The target is a regulatory GntR family protein from Micromonosporaceae.

Target sequence: MPVKPKWEQLVDHLRSQIESGELSPGDQLPSTAQLREQHNVSTTVVRRAILMLQMQGIVQGVHGLGVFVADRDEAAGS

Starting nanobody, numbered sequentially along the chain: QVQLQESGGGLVQAGGSLRLSCAASEHLSDDDVMGWFRQAPGKEREFVAAIYGSGTGAYYADSVKGRFTISRDNAKRTQYLQMSSLKPEDTAVYYCAALIPDDDSDYDDAMEYWGQGTQVTVSS

Structure prediction before any mutation:
């Protein structure tokens, strides 16, 4: 069986945490430094994984604050 | 500022194939992500597929996995969505999107760009 790239493994791991409720809408994801240490991966791998999650709409960046689990269609009035 | 232009939409019978194209006005880097979303009438816009700028590392929504393939031609600054085994449920406006990270900050400042959309209609 081919081994998945590290960025995909990280994407799948973080998605699993969100789907299980371990990370809830509005929770902040660990920082780049924390993810690097926790998963023993490079900064590039972390950035690729987070960007793919952002593209899917699963997480969102908040300027100056970090990356957060996205709320499903909960934005009232928009 | 990046501009995205979709093309290749149209009317096709169920079981048929279409290839959508999305041209970018500027060269995108290997670290950017480009992708496709779709929105059917009365439904929320939904993710379809995405690919890193390197042309490696594609990710698909479960509803299209095995039927759609995303690819890039960086020399032409164009990404493609090859759609096969089309179903009436695939009828939607398809949007090209790009997510471009800011080199001076982490992923939380990535710039988001969208095309105008191209209609795909799959008749039964």
């Amino acid at each position: 069986m081919p081994v998945k790239p590290k960025w995909e493994q990280l994407v799948d791991h973080l998605r699993s945490q969100i789907e299980s409720g371990e990370l809830s809408p509005g929770d902040q994801l660990p920082s780049t430094a924390q993810l690097r240490e926790q998963h023993n991966v490079s900064t590039t791998v972390v950035r690729r994984a987070i960007l793919m999650l952002q593209m899917q709409g699963i997480v969102q960046g908040v300027h100056g604050l970090g990356v957060f689990v996205a709320d499903r269609d909960e934005a009232a009035g928009s | 500022q990046v501009q995205l232009q979709e093309s290749g939409g149209g009317l096709v019978q169920a079981g048929g194939s279409l290839r959508l194209s999305c041209a970018a006005s500027e060269h995108l880097s290997d670290d950017d992500v480009m992708g496709w979303f779709r929105q059917a009438p009365g439904k929320e816009r939904e993710f379809v597929a995405a690919i890193y700028g390197s042309g490696t590392g594609a990710y698909y929504a479960d509803s299209v996995k095995g039927r759609f393939t995303i690819s890039r031609d960086n020399a032409k600054r164009t990404q493609y969505l090859q759609m096969s085994s089309l179903k009436p449920e695939d009828t939607a406006v398809y949007y090209c999107a790009a997510l471009i990270p800011d080199d001076d900050s982490d992923y939380d400042d990535a710039m988001e760009y969208w095309g105008q959309g191209t209609q795909v209609t799959v008749s039964s």

All structures and binding effects here are predictions from computer-modelled interfaces, not measurements.

## Alanine at 33

The first variant changes the binder's V to A at position 33, in CDR1, where valine rests against the target's L51 and M55. Predicted affinity falls. Alanine reaches only L51, and the binder's Y52 loses its hydrogen bond to the target's R48 backbone. The smaller side chain probably leaves this hydrophobic patch underfilled.

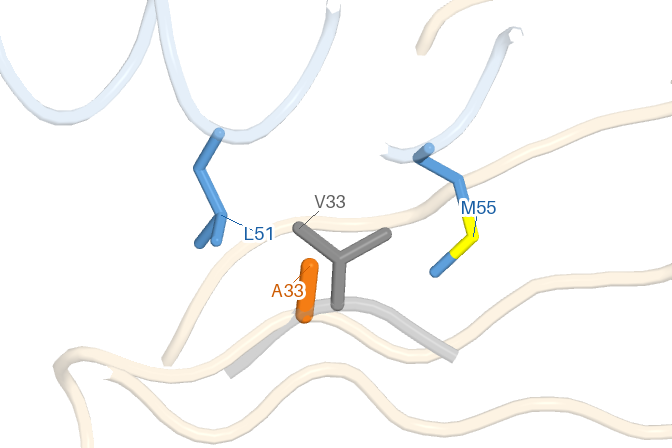
V to A at position 33, with the old side chain gray, the new one orange, and target residues L51 and M55 blue. These views use one predicted model apiece and draw its polar contacts as dashes; the text counts only contacts that most of the models share.

## Asparagine at 35

Next comes G to N at position 35, a CDR1 glycine that just grazes the target's M55. The variant is much less likely to bind, by the model, which finds no reliable way to place it. With no contacts to inspect, crowding is only a guess.

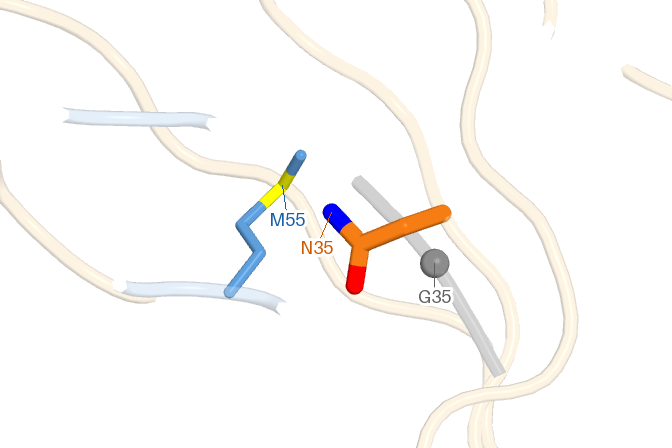
G to N at position 35, beside target M55.

## Aspartate at 35

The same spot near the target's M55 gets another substitution, G to D at position 35. Predicted affinity is far lower, and the binding geometry is again uncertain. Neutral and charged replacements both fare badly, suggesting a need for glycine's small size or backbone freedom.

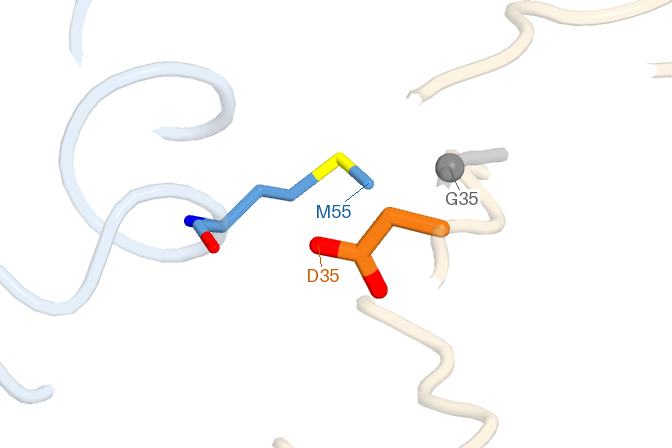
G to D at position 35, beside target M55.

## Proline at 50

In CDR2, A to P at position 50 replaces a methyl group lying against the target's M52. This is expected to hurt, and no dependable complex emerges. Proline may distort the strand, since it restricts the backbone and lacks an amide hydrogen.

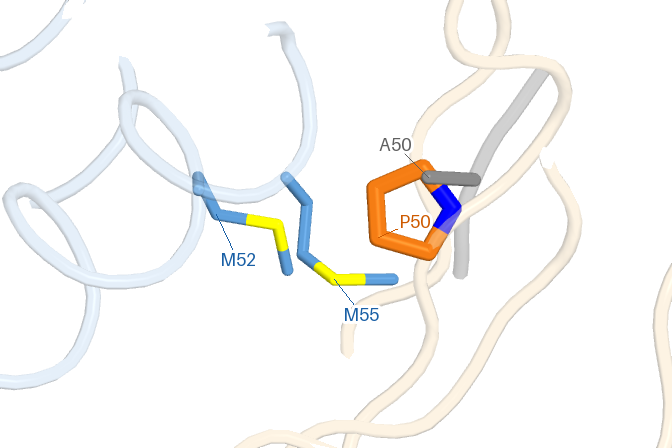
A to P at position 50, with target M52 and M55.

## Phenylalanine at 108

In CDR3, D to F at position 108 replaces an aspartate that only brushes the target's Q54 and V67. Predicted affinity rises sharply, making this the best design so far.

The ring settles against the target's R47, I50 and V67, while its backbone hydrogen-bonds to Q54. The binder's S105 gains a backbone hydrogen bond to target R47, and its Y107 and Y59 reach target H63 and E8, respectively. A large nonpolar ring likely suits this greasy patch better than a carboxylate, which is costly to take out of water.

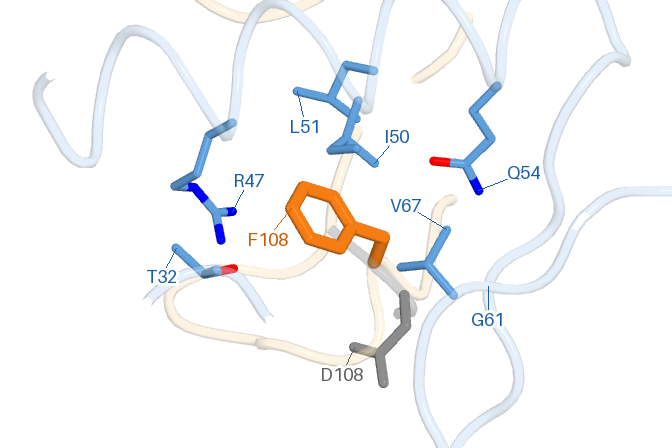
D to F at position 108, among target R47, I50, Q54 and V67.

## Glycine at 106

With F108 carried forward, D to G at position 106 removes a CDR3 side chain that skims the target's T32, G66 and V67. Predicted affinity is lower. Glycine holds no lasting contact, and the binder's Y59 loses its packing with target W7 and its hydrogen bond to R15. Extra loop flexibility could be unsettling the fit.

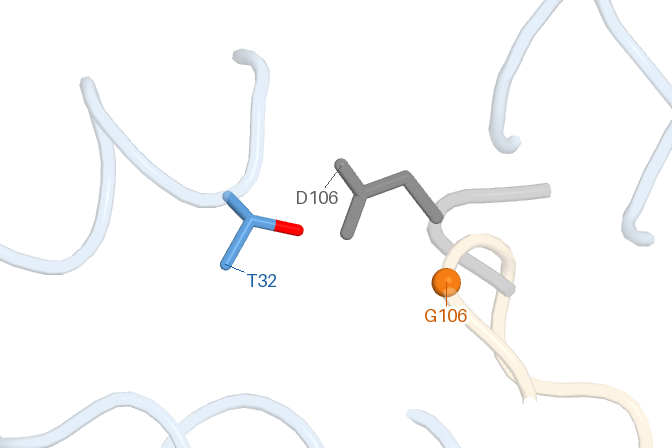
D to G at position 106, near target T32.

## Tyrosine at 31

Back in CDR1, D to Y at position 31 enlarges a residue in faint contact with the target's L51. By the model, binding becomes less likely. Tyrosine reaches target T44, but the binder's Y59 lets go of target W7 and R15, and its S105 loses the bond to target R47. The new contact seems to cost more than it adds.

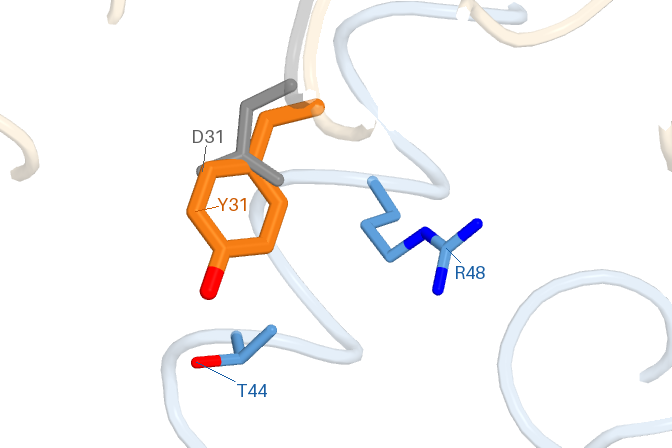
D to Y at position 31, with target T44 and R48.

## Arginine at 112

E to R at position 112 reverses the charge of a CDR3 residue with no consistent target contact. The substitution is expected to help, and it joins F108 in the best design so far.

Arginine hydrogen-bonds to the backbone of the target's Q54 and M55 and lies against M55, while the binder's R45 picks up target A76. The likely advantage is that arginine is long and can donate hydrogen bonds to backbone carbonyls, which glutamate cannot.

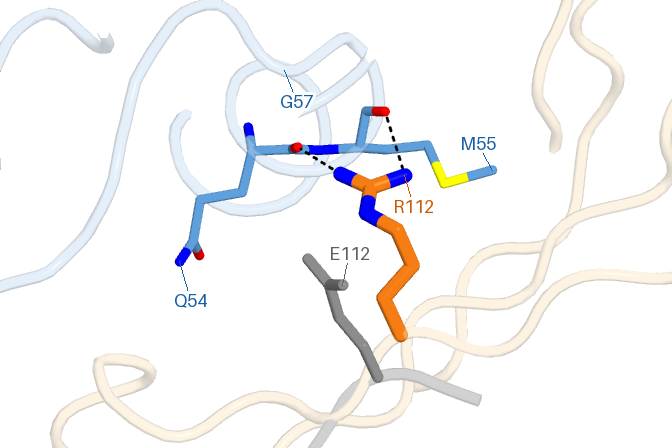
E to R at position 112, with target Q54, M55 and G57.

## Tyrosine at 108, leucine at 112

This variant pairs F to Y at position 108 with R to L at position 112. In the best design so far, F108 sits against the target's G61, V62, H63 and V67, and R112 holds the target backbone at Q54 and M55. Predicted affinity drops steeply.

Tyrosine touches target I50 and V67 and hydrogen-bonds to T32, while leucine merely grazes M55. A new salt bridge from binder D31 to target R48 does not compensate. Losing arginine's hydrogen bonds is a plausible cause, though the added hydroxyl may share the blame.

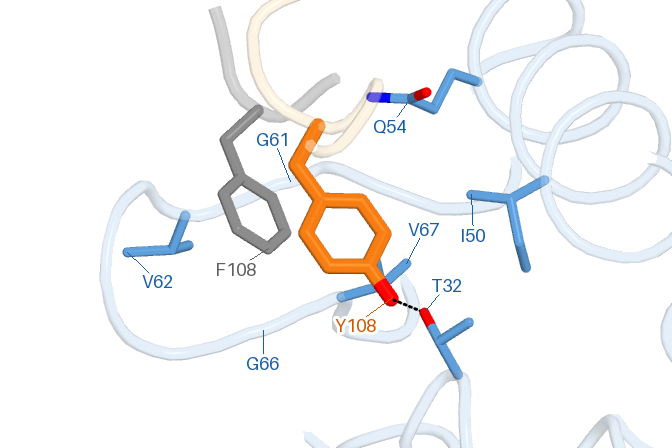
F to Y at position 108, among target T32, I50, G61, V62 and V67.

## Valine at 31, serine at 50

D to V at position 31 comes with A to S at position 50. The aspartate lightly touches the target's L51, and the alanine leans on its M52. Together, the substitutions are expected to hurt. Valine remains marginal, and serine only skims target M52 and M55. A hydroxyl may be a poor match for these methionines, but neither substitution is tested alone.

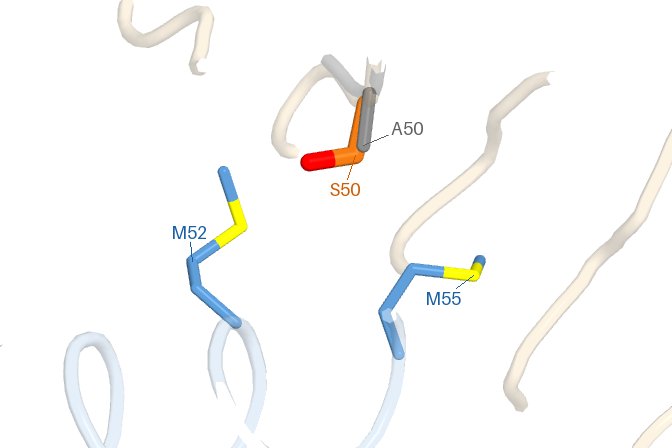
A to S at position 50, with target M52 and M55.

## Asparagine at 33, lysine at 108

Here V to N at position 33 accompanies F to K at position 108. The valine covers the target's L51, M52 and M55, and the ring meets its G61, V62, H63 and V67. Predicted affinity is much lower. Asparagine keeps only target M55, and lysine reaches only G66. Polar side chains probably give up useful hydrophobic packing at one or both sites.

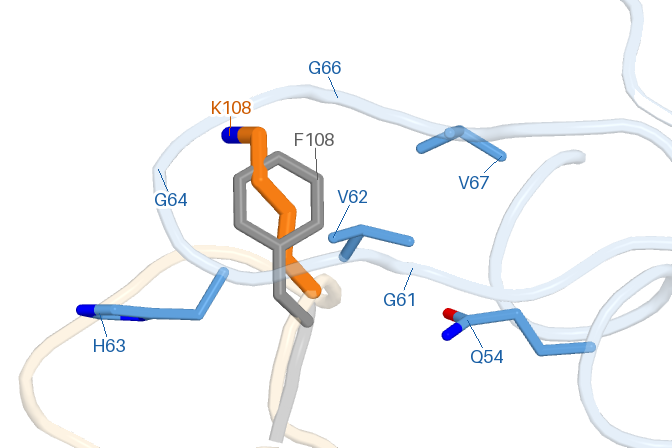
F to K at position 108, with target G61, V62, H63, G66 and V67.

## Valine at 106

D to V at position 106 revisits an aspartate that now has no stable target contact. Predicted affinity is essentially unchanged, so aspartate stays. Valine also finds no partner; elsewhere, binder E44 gains target A76 and binder S105 loses its bond to target R47. The charge appears dispensable, which supports flexibility as glycine's earlier problem.

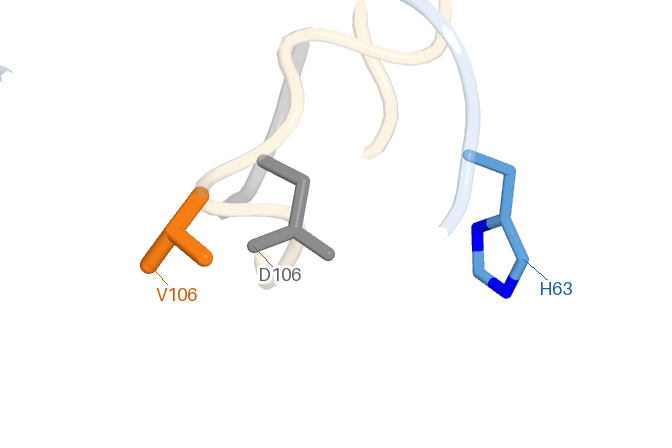
D to V at position 106, near target H63.

## Glycine at 52, valine at 99

Y to G at position 52 is combined with L to V at position 99. The CDR2 tyrosine contacts the target's W7, R48 and M52 and hydrogen-bonds to the R48 backbone, while the CDR3 leucine covers target L51, Q54 and M55. The model makes this variant less likely to bind. Glycine scarcely reaches M52 and valine retains only M55, so lost packing is the likely cost.

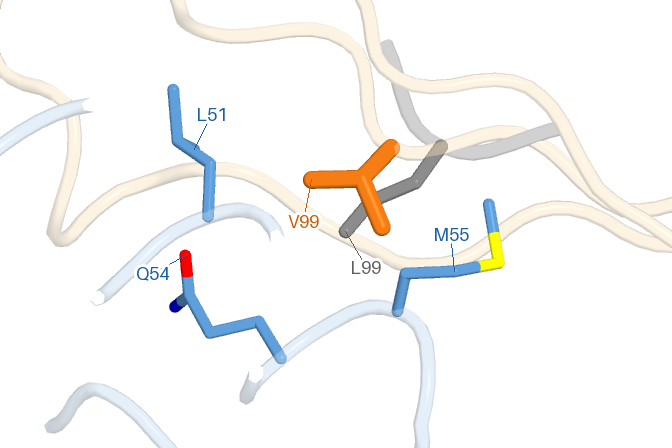
L to V at position 99, with target L51, Q54 and M55.

## Glycine at 106, serine at 107

In CDR3, D to G at position 106 is paired with Y to S at position 107. The aspartate has no regular partner, while the tyrosine lies against the target's R47 and makes a backbone hydrogen bond to its Q54. Predicted affinity falls a long way.

Both new residues only brush R47, and the binder's Y59 loses contacts with target E8, D12 and R15. Glycine is already predicted to hurt alone, and removing the neighboring ring may loosen the loop further.

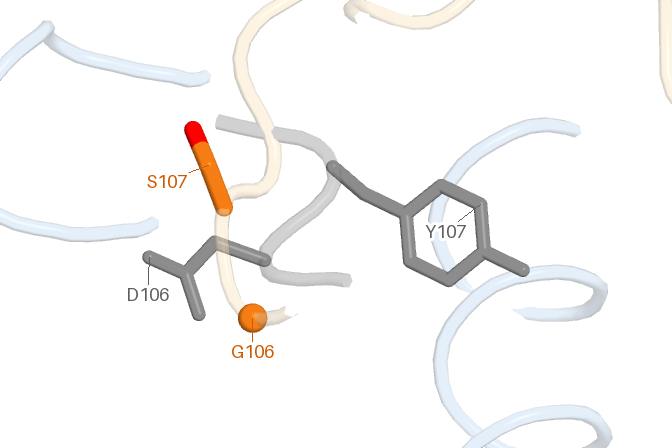
D to G at position 106 and Y to S at position 107, with the old binder laid onto the new pose.

## Tryptophan at 35, arginine at 59

This variant has G to W at position 35 and Y to R at position 59. The glycine grazes the target's M55. The CDR2 tyrosine spans target W7, E8, V11, D12, R15, M52 and Q56, hydrogen-bonding to D12 and R15.

Binding is far less likely, by the model, and no trustworthy placement emerges. Tryptophan could explain this alone, given the other results at 35, although losing the tyrosine's broad contact may also matter.

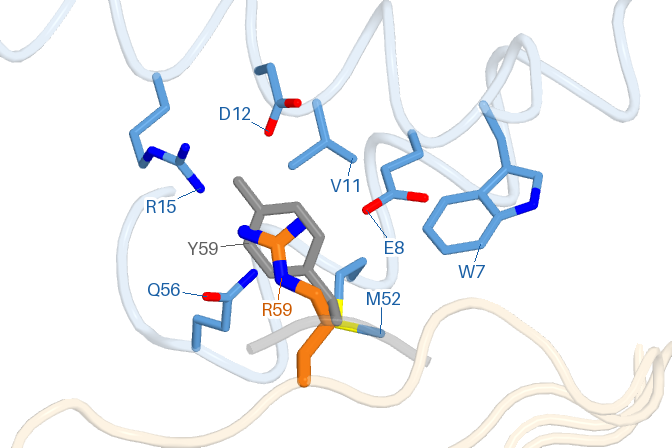
Y to R at position 59, among target W7, E8, V11, D12, R15, M52 and Q56.

## Leucine at 102, threonine at 110

D to L at position 102 and A to T at position 110 alter CDR3 residues with no persistent target contact. Predicted affinity is higher, and both enter the best design so far.

Leucine stays clear of the target and threonine just brushes its L51 and Q54, so their own contacts explain little. However, the binder's D103 and D104 gain backbone hydrogen bonds to target R47, suggesting that one or both substitutions reshape the loop.

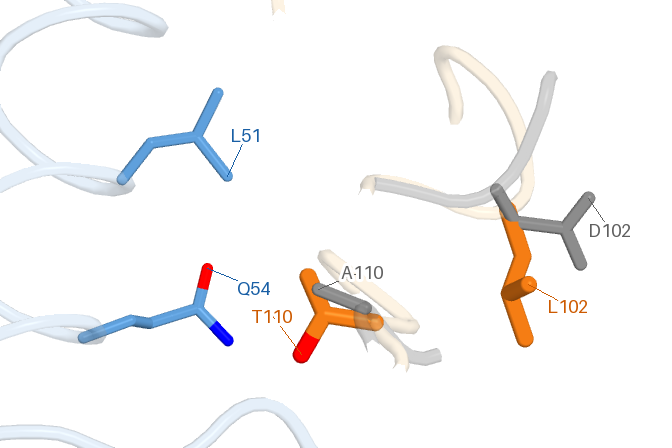
D to L at position 102 and A to T at position 110, with target L51 and Q54.

## Phenylalanine at 52, serine at 107

Y to F at position 52 comes with Y to S at position 107. The binder's Y52 touches target W7, R48 and M52 and bonds to the R48 backbone, while its Y107 now lies along target H63, G64 and L65. Predicted affinity holds about level, and neither substitution is kept.

Phenylalanine preserves the packing without the hydrogen bond, hinting that the ring matters most. Serine touches target H63 and hydrogen-bonds to the G64 backbone, perhaps offsetting its smaller surface.

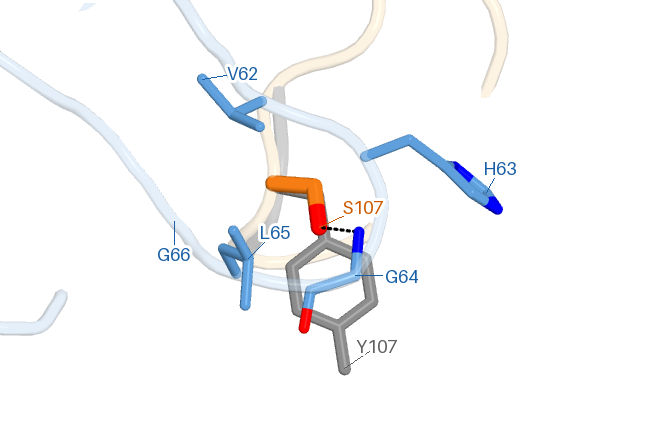
Y to S at position 107, beside target H63, G64 and L65.

## What the predictions favor

The best design overall carries D to L at position 102, D to F at position 108, A to T at position 110 and E to R at position 112, all in CDR3. Its predicted affinity is far higher than the starting design's, and its interface is modelled with confidence.

Final sequence: QVQLQESGGGLVQAGGSLRLSCAASEHLSDDDVMGWFRQAPGKEREFVAAIYGSGTGAYYADSVKGRFTISRDNAKRTQYLQMSSLKPEDTAVYYCAALIPLDDSDYFDTMRYWGQGTQVTVSS

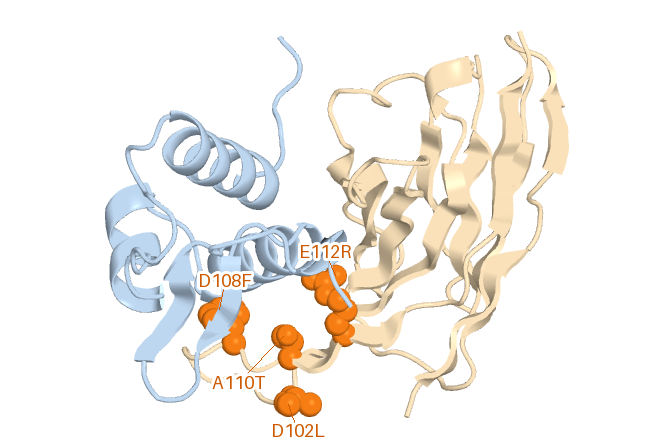
The final complex, with the target pale blue, the binder pale orange and the substituted side chains as orange spheres.

The predictions favor nonpolar cover for the target's L51, M52 and M55, supplied by the binder's V33, A50 and L99. Beside them, aromatic rings at binder positions 52 and 59 meet target W7, with Y59 also hydrogen-bonding to target D12 and R15. In CDR3, they favor phenylalanine at 108 against target I50 and V67, arginine at 112 to bond with the target backbone, and a loop whose own backbone engages target R47, as seen with L102 and T110 together.

They argue against replacing the binder's G35, putting proline at 50, tyrosine at 31 or glycine at 106, and trading its central hydrophobic contacts for smaller or more polar side chains.